The target is the (S)-ureidoglycine aminohydrolase cupin domain-containing protein from Micrococcales.

Target sequence: MTAAGTAPVPEPVEGPGARLPSVPEPVEGPGARLPSVPEPVEGPGARLPAAGRSVTDADLVLTHEPLPAAEVVAGAPTTAIAVLDGTGDREVGIWEMTPGTATDTEADELFVVLSGRATIAFEDPALADLEIGPGSVVRLAEGMRTTWTVTETLRKVYIA

Starting minibinder: MNLTPRELRALMRFVARELRRQGVTIRQTGPRKYRYTDRRTGEDVSISYREYAALAIEYAARLR

The two are predicted to dock like this:
């Protein structure tokens, strides 16, 4: 088993370098059975506005939670997310982070900053810092290790 | 296990419901990033989409 690598579908194997988080072990019983066929369930509809309608920044009230202590470098940043569409191959949503400095491992994504200010430091691969603010269009690749320093609450729309 | 992307998402949702029944909520906290509280330590753990998918596959395999 490889560490968190580039494999397109994660392999369910035990081994050094890649370990599953501690979660409750499955319990056999009447309520814990797999579907006989993984039947696609029509999930909740996309949260994108209907054709001809819009969602604006003022309409989105996001619930924040603190970042885990292990990810925080400075301050007490919090984050929030609203997923507008997650049913297809790509995910569209709104994410924000309040002032502070925290580390992250990125997904493959494109985002546009709606408001706020931050610097993204790229730890792996090592790249020049990006200073971002409203109107910045940024591409991140799966697995990039970053450090975000937010100085004004940053809100972005993303496609991942 | 060879799942289509749609089948994998359905499995992930199923496993999330089972874990929630047992007191563990996996919630989305960033673009393709999720979090849950480790029952042993009480600390939050962030996982990627790939890690969540792997957890779901392994959980389902243990139900057999």
């Amino acid at each position: 088993m490889t560490a968190a690598g580039t494999a397109p579908v994660p392999e369910p194997v035990e081994g050094p370098g890649a370990r599953l988080p501690s979660v409750p072990e499955p319990v056999e019983g009447p309520g814990a059975r797999l579907p006989s066929v993984p039947e696609p369930v029509e999930g909740p509809g996309a949260r994108l506005p209907a054709a001809g309608r819009s969602v604006t920044d003022a309409d989105l009230v996001l619930t924040h939670e603190p970042l885990p202590a292990a990810e925080v470098v400075a301050g007490a940043p919090t984050t929030a997310i609203a997923v507008l569409d997650g049913t297809g191959d790509r995910e569209v949503g709104i994410w924000e982070m309040t002032p502070g400095t925290a580390t992250d491992t990125e997904a493959d994504e494109l985002f546009v900053v709606l408001s706020g200010r931050a610097t993204i430091a790229f730890e792996d691969p090592a790249l020049a810092d990006l200073e971002i603010g409203p109107g910045s269009v940024v591409r991140l690749a799966e697995g990039m290790r970053t450090t975000w320093t937010v100085t004004e609450t940053l809100r972005k729309v993303y496609i991942a | 296990m060879n799942l289509t992307p749609r089948e994998l998402r359905a499995l992930m949702r199923f496993v999330a419901r089972e874990l929630r029944r047992q007191g563990v909520t996996i919630r989305q906290t960033g673009p393709r990033k999720y979090r849950y509280t480790d029952r042993r330590t009480g600390e939050d753990v962030s996982i990627s989409y790939r890690e969540y998918a792997a957890l779901a596959i392994e959980y389902a395999a243990r139900l057999r």

Nothing here was measured in a lab: the structures are predictions, and so is every verdict on binding.

Take F14R, Q28P and I57R together. The binder's Phe14, in helix 1, rests on target Arg33, Leu34 and Pro35; Gln28, in strand 1, contacts target Ile81 and hydrogen-bonds to Glu91; Ile57, in helix 2, has no stable partner. Is this mutant predicted to be the better binder? Yes, and it becomes the parent. Arg14 only grazes the target, Arg57 makes no lasting contact, and Pro28 settles on target Val83. Proline may stiffen the strand usefully, but no single substitution can take the credit.

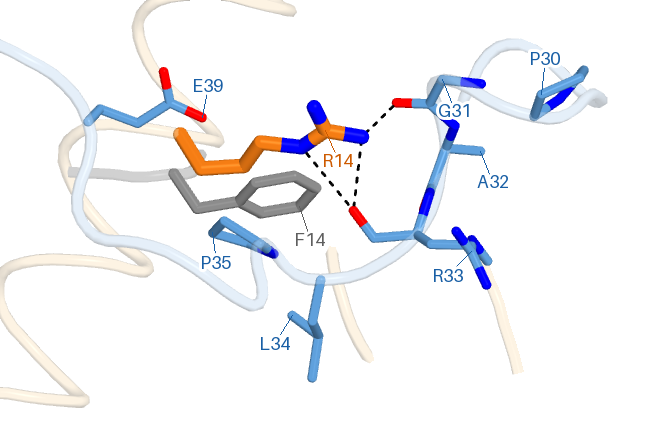
F14R near target Arg33, Leu34 and Pro35, with the old side chain gray, the new one orange and target residues blue. Each close-up shows one of several predicted models, with close polar atoms joined by dashes; the text follows the consensus of the predictions, so the two can differ.

The binder's loop residue Arg32 hydrogen-bonds to the backbones of target Asp89 and Ala160, and bonds through its own backbone to Glu91. Is binding preserved in R32K? Preserved and improved, in the prediction, so this is the new parent. Lys32 gives up only the Ala160 hydrogen bond, while binder Arg9 gains a salt bridge to target Glu91. Perhaps the slimmer lysine leaves room for that pairing.

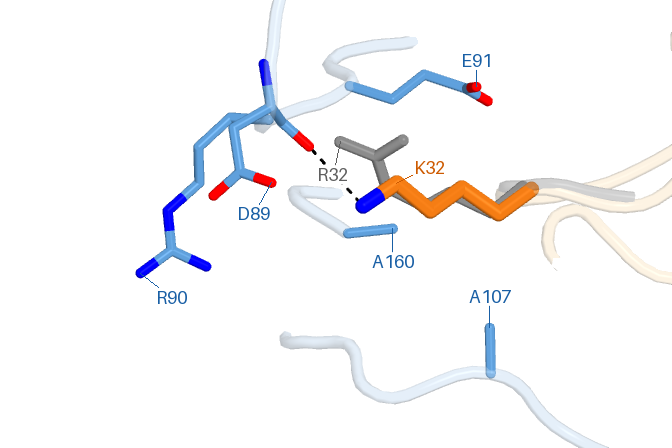
R32K with target Asp89, Glu91 and Ala160.

In the binder's helix 2, Arg50 and Ala54 brush target Glu142 and Leu20 respectively, and Leu55 lies against Val23. How does R50E with A54P and L55G look? Very poor: predicted binding falls sharply. The binder shifts, Glu50 faces the like charge of target Glu142, and Gly55 loses Val23. Proline and glycine also tend to destabilize helices, so several causes are plausible.

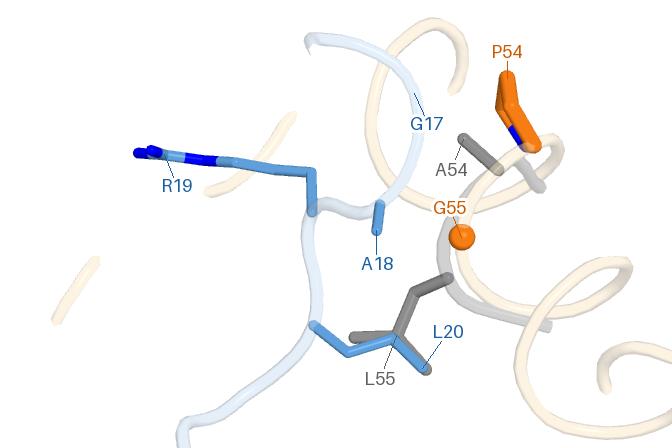
L55G and A54P near target Gly17 and Leu20, with the old binder laid onto the new pose.

Now combine R35E, D44N and L63Y. The binder's Arg35, in strand 2, forms a salt bridge with target Glu65 and contacts Pro66 and Pro68; Asp44, in strand 3, skims Pro8; Leu63, in helix 2, meets Pro26 and Glu28. Does this beat the parent? No, it is predicted worse. Tyr63 still reaches target Pro26 and Asn44 has no partner, but both salt bridges to Glu65, from binder positions 27 and 35, disappear. Charge reversal is a likely contributor.

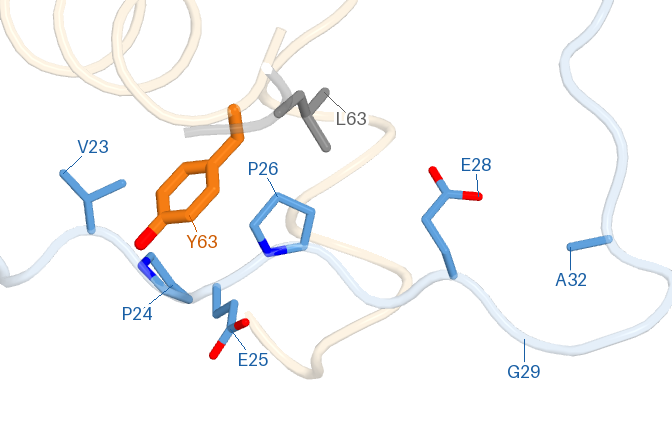
L63Y with target Glu25, Pro26 and Glu28.

Does binding survive E43K, Y59M and L63Y? The binder's Glu43, in strand 3, holds target Pro21 and the Ser22 backbone, while Tyr59 and Leu63 of helix 2 both cover Pro26. Predicted binding is reduced. The binder docks differently, with Lys43 and Met59 unengaged and Tyr63 just reaching target Thr2. Its hold on this proline-rich stretch has probably been disrupted, though we cannot say by which substitution.

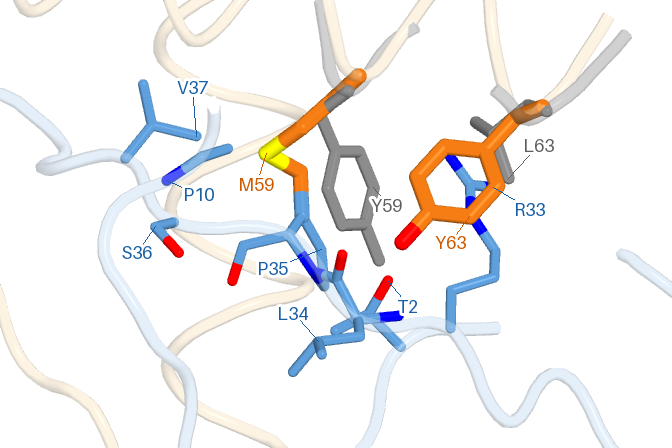
L63Y and Y59M near target Thr2, Leu34 and Pro35, with the old binder laid onto the new pose.

What about Q22W, where the binder's helix 1 glutamine touches target Pro24 and Val27? Unremarkable, with predicted binding about unchanged. Trp22 keeps Pro24, but the binder shifts and some nearby packing is lost. Aromatic rings often suit proline, yet this one brings no evident gain.

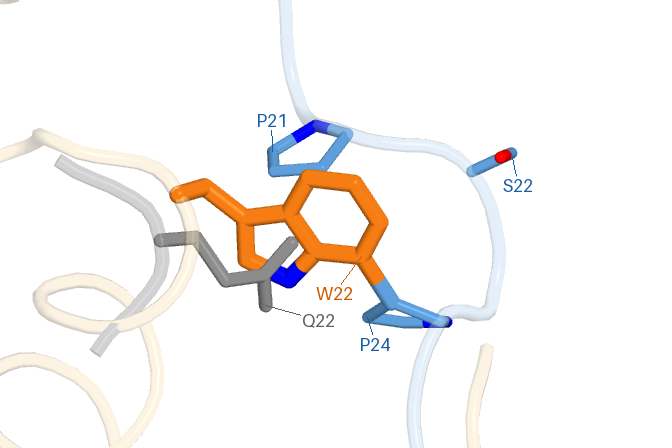
Q22W beside target Pro21, Ser22 and Pro24, with the old binder laid onto the new pose.

Nearby in helix 1, binder Leu19 sits against target Val23 and Pro24. Is L19Y the better binder? No, it is predicted worse. Tyr19 keeps both contacts and adds a hydrogen bond to the target's Pro21 backbone, but binder Val24 and Arg40 lose Pro24, and Tyr36 loses its bond to Ser22. The larger ring seems to fit at its neighbors' expense.

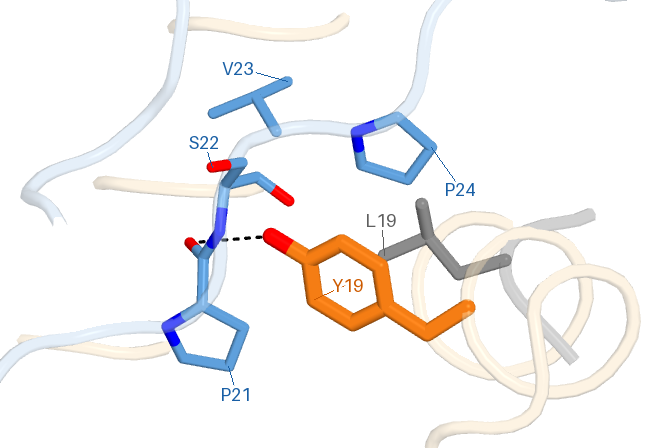
L19Y with target Pro21, Val23 and Pro24.

Early in helix 1, binder Pro5 leans on target Gly88 and Asp89. Does P5S preserve binding? Essentially yes, by the prediction. Ser5 touches the same two residues despite a shift in pose, suggesting that this contact does not need the proline ring.

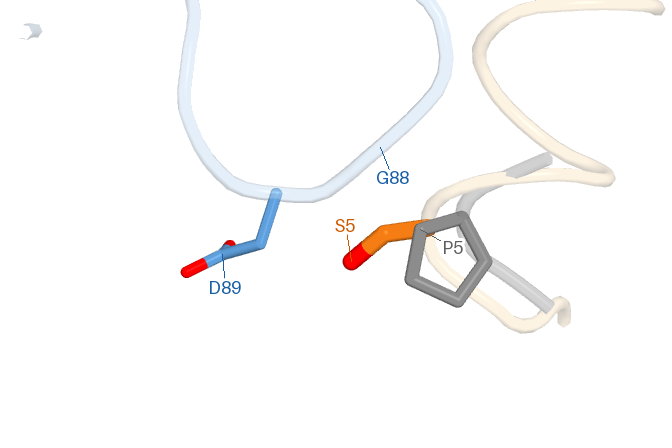
P5S with target Gly88 and Asp89.

And how does P28V look, replacing the binder's strand 1 proline that rests on target Val83? Poor; modelled binding deteriorates. Val28 reaches both Ile81 and Val83, but the binder moves and its Thr29 loses a backbone hydrogen bond to target Trp95. Proline may hold the strand in a position worth more than the extra hydrophobic contact.

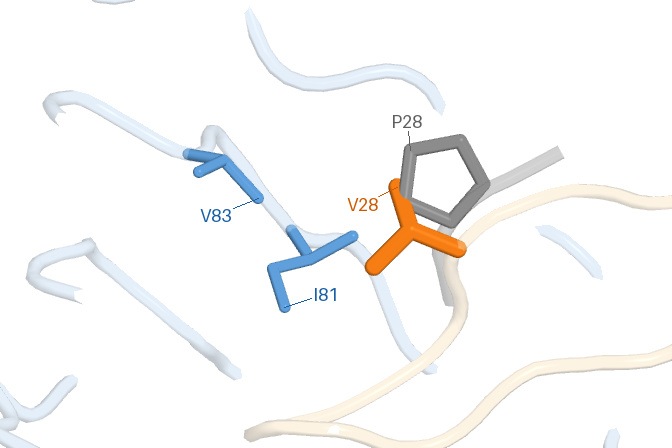
P28V with target Ile81 and Val83.

The parent's Arg14, in helix 1, only skims target Glu39. Is R14Q an improvement? No, it is predicted comparable. Gln14 lies against target Pro35 instead, so the positive charge here appears to contribute little.

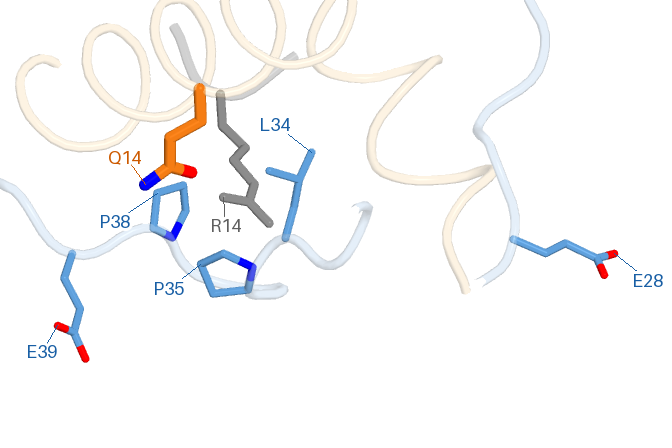
R14Q with target Pro35 and Glu39.

Consider P5K, S46Y and E51Y. The binder's Pro5 touches target Gly88 and Asp89, Ser46 in strand 3 hydrogen-bonds to Glu71, and Glu51 in helix 2 meets Val13. Does binding hold up? No, it is predicted to drop steeply. Lys5 retains only Asp89, Tyr46 trades its hydrogen bond for contact with target Pro68, and Tyr51 moves to Leu20. The lost bond and added bulk could both matter, but their effects are not separated.

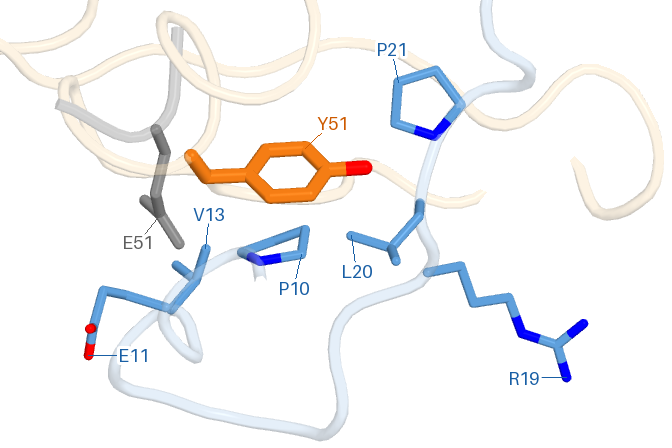
E51Y with target Val13, Arg19 and Leu20.

How does E51Q look alone, removing the charge from the binder residue beside target Val13? Predicted binding hardly moves. Gln51 contacts target Leu20 and hydrogen-bonds to the Gly17 backbone, while binder Leu19 and Gln22 each lose a contact. The gains and losses may simply balance.

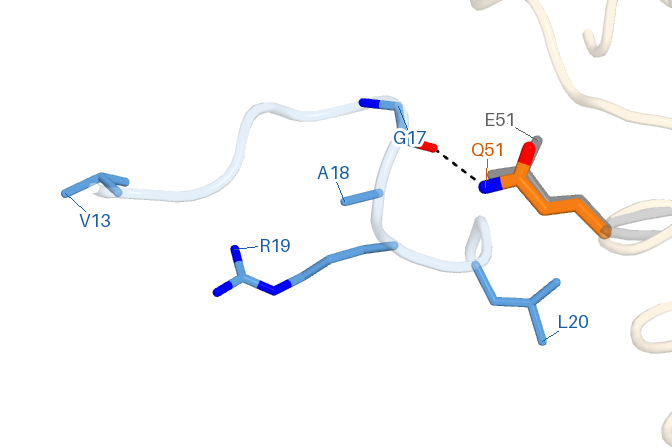
E51Q with target Val13, Gly17 and Leu20.

In strand 2, binder Lys33 makes a salt bridge with target Asp104. Would K33V bind better? No, the prediction is worse. Val33 merely brushes target Thr105, and the binder shifts. A short, uncharged side chain cannot pair with the aspartate, which probably explains the loss.

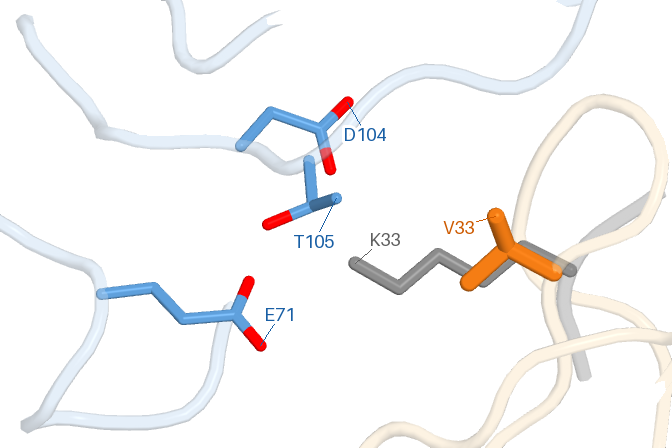
K33V with target Glu71, Asp104 and Thr105.

The binder's Arg13, in helix 1, lightly touches target Glu39, Gly86 and Thr87. Is binding retained in R13V? Yes, it is predicted to stay much the same. Val13 has no stable partner, so those glancing contacts look dispensable.

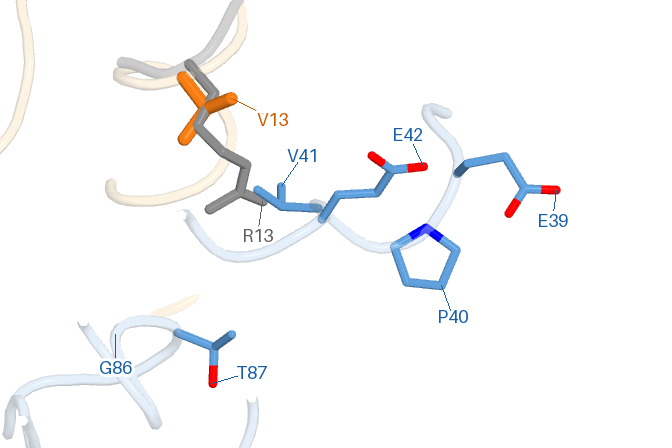
R13V near target Glu39, Gly86 and Thr87.

Return to binder Leu19, against target Val23 and Pro24. How does the smaller, more polar L19T fare? Poorly, with weaker binding expected. Thr19 scarcely reaches Pro24, and binder Val24, Tyr36 and Arg40 lose the same contacts as with tyrosine. Together, these two mutants suggest that leucine's size and shape help seat this target segment.

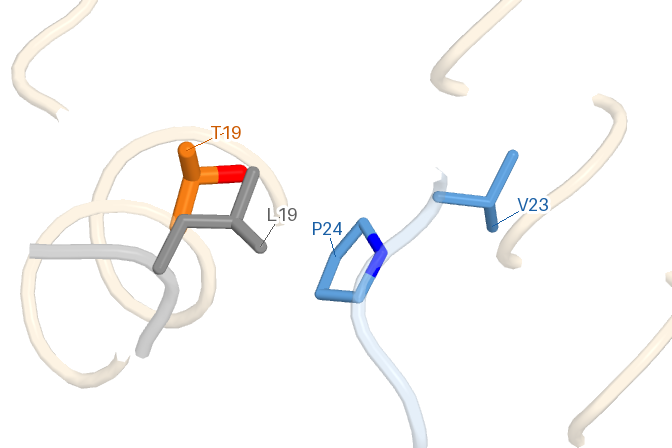
L19T with target Val23 and Pro24.

Now take R13K, P31I and R35N. The binder's Arg13 is peripheral, its loop residue Pro31 nestles against target Trp95, Glu109 and Tyr158, and Arg35 pairs with Glu65. Is this a stronger binder? No, it is predicted far worse. Lys13 grazes target Val41, Ile31 keeps the aromatics but loses Glu109, and Asn35 disengages. The Thr29 bond to target Trp95 also goes. Since position 13 tolerated valine, suspicion falls mainly on the other two substitutions.

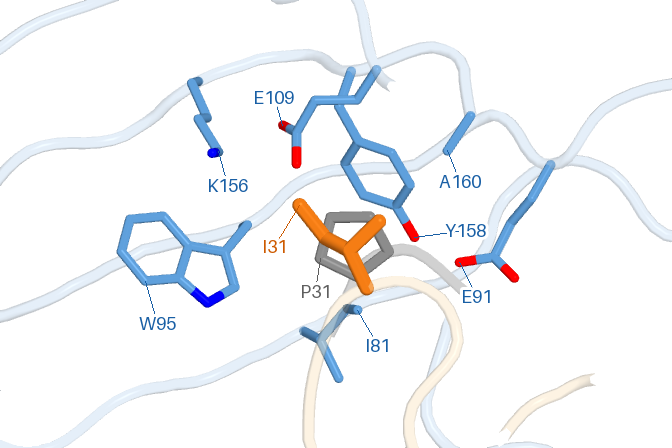
P31I with target Trp95, Glu109 and Tyr158.

Binder Leu11, in helix 1, has no lasting contact with the target. Does L11V maintain binding? Yes, the predicted effect is negligible. Val11 just reaches target Leu34. The binder shifts and loses some contacts around target Ser22 to Pro24, perhaps offset by new ones from helix 2.

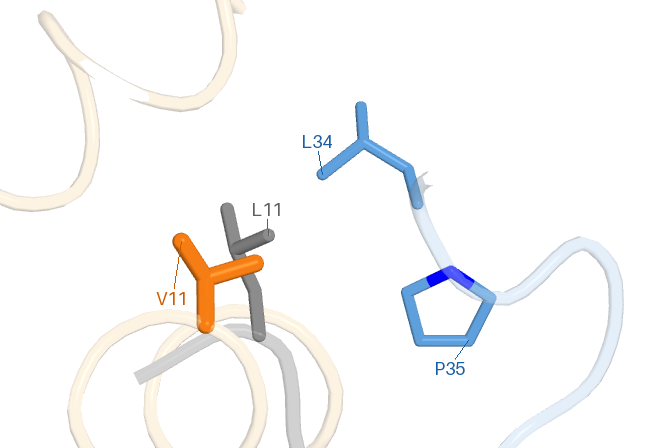
L11V with target Leu34 and Pro35.

What of R14K, at the binder arginine that skims target Glu39? Unremarkable, with modelled binding about level. Lys14 finds no stable partner. As with glutamine, the likely lesson is that this position carries little of the interface.

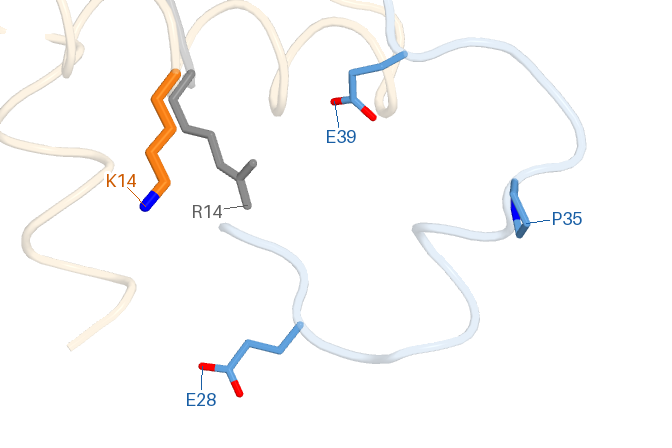
R14K near target Glu28, Pro35 and Glu39.

Try E18L, Q22D and E43A together. The binder's Glu18, in helix 1, brushes target Val27, Gln22 touches Pro24 and Val27, and Glu43 holds Pro21 and Ser22. Is this mutant predicted to bind better? No, about the same. None of the new residues keeps a stable contact, which suggests that the three original side chains are not essential.

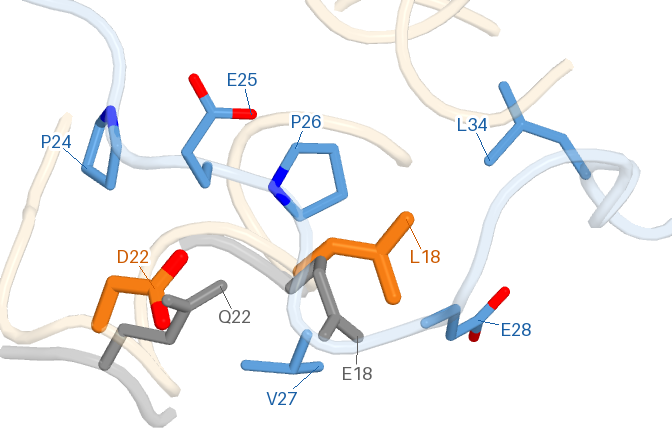
Q22D and E18L near target Pro24, Pro26 and Val27.

The best design is therefore the parent carrying F14R, Q28P, R32K and I57R, with a confidently modelled interface and far better predicted binding than the start.

Its sequence: MNLTPRELRALMRRVARELRRQGVTIRPTGPKKYRYTDRRTGEDVSISYREYAALAREYAARLR

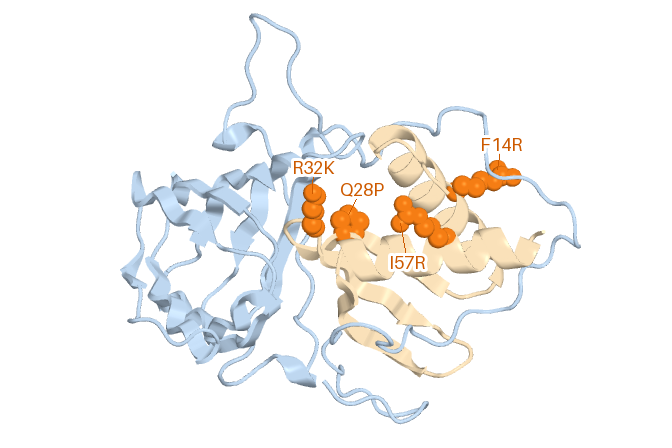
The whole final complex, with the target pale blue, the binder pale orange and side chains that differ from the start as orange spheres.

So what does this target want? Single substitutions give the clearest evidence. In the binder, the predictions favor proline over valine at 28, against target Val83; lysine over arginine at 32, beside Asp89 and Glu91; a positive side chain at 33 for Asp104; and leucine at 19 against Val23 and Pro24.

With less certainty, since these changed only in combinations, they favor keeping binder Pro31 against target Trp95 and Tyr158, Arg35 opposite Glu65, Ser46 bonded to Glu71, and Leu55, Tyr59 and Leu63 along Val23 to Pro26. Binder positions 5, 11, 13, 14, 18, 22, 43 and 51 each tolerate at least one replacement.

The predictions argue against removing positive charges that pair with target carboxylates, putting proline and glycine into helix 2, and adding contacts at one residue that displace those of its neighbors.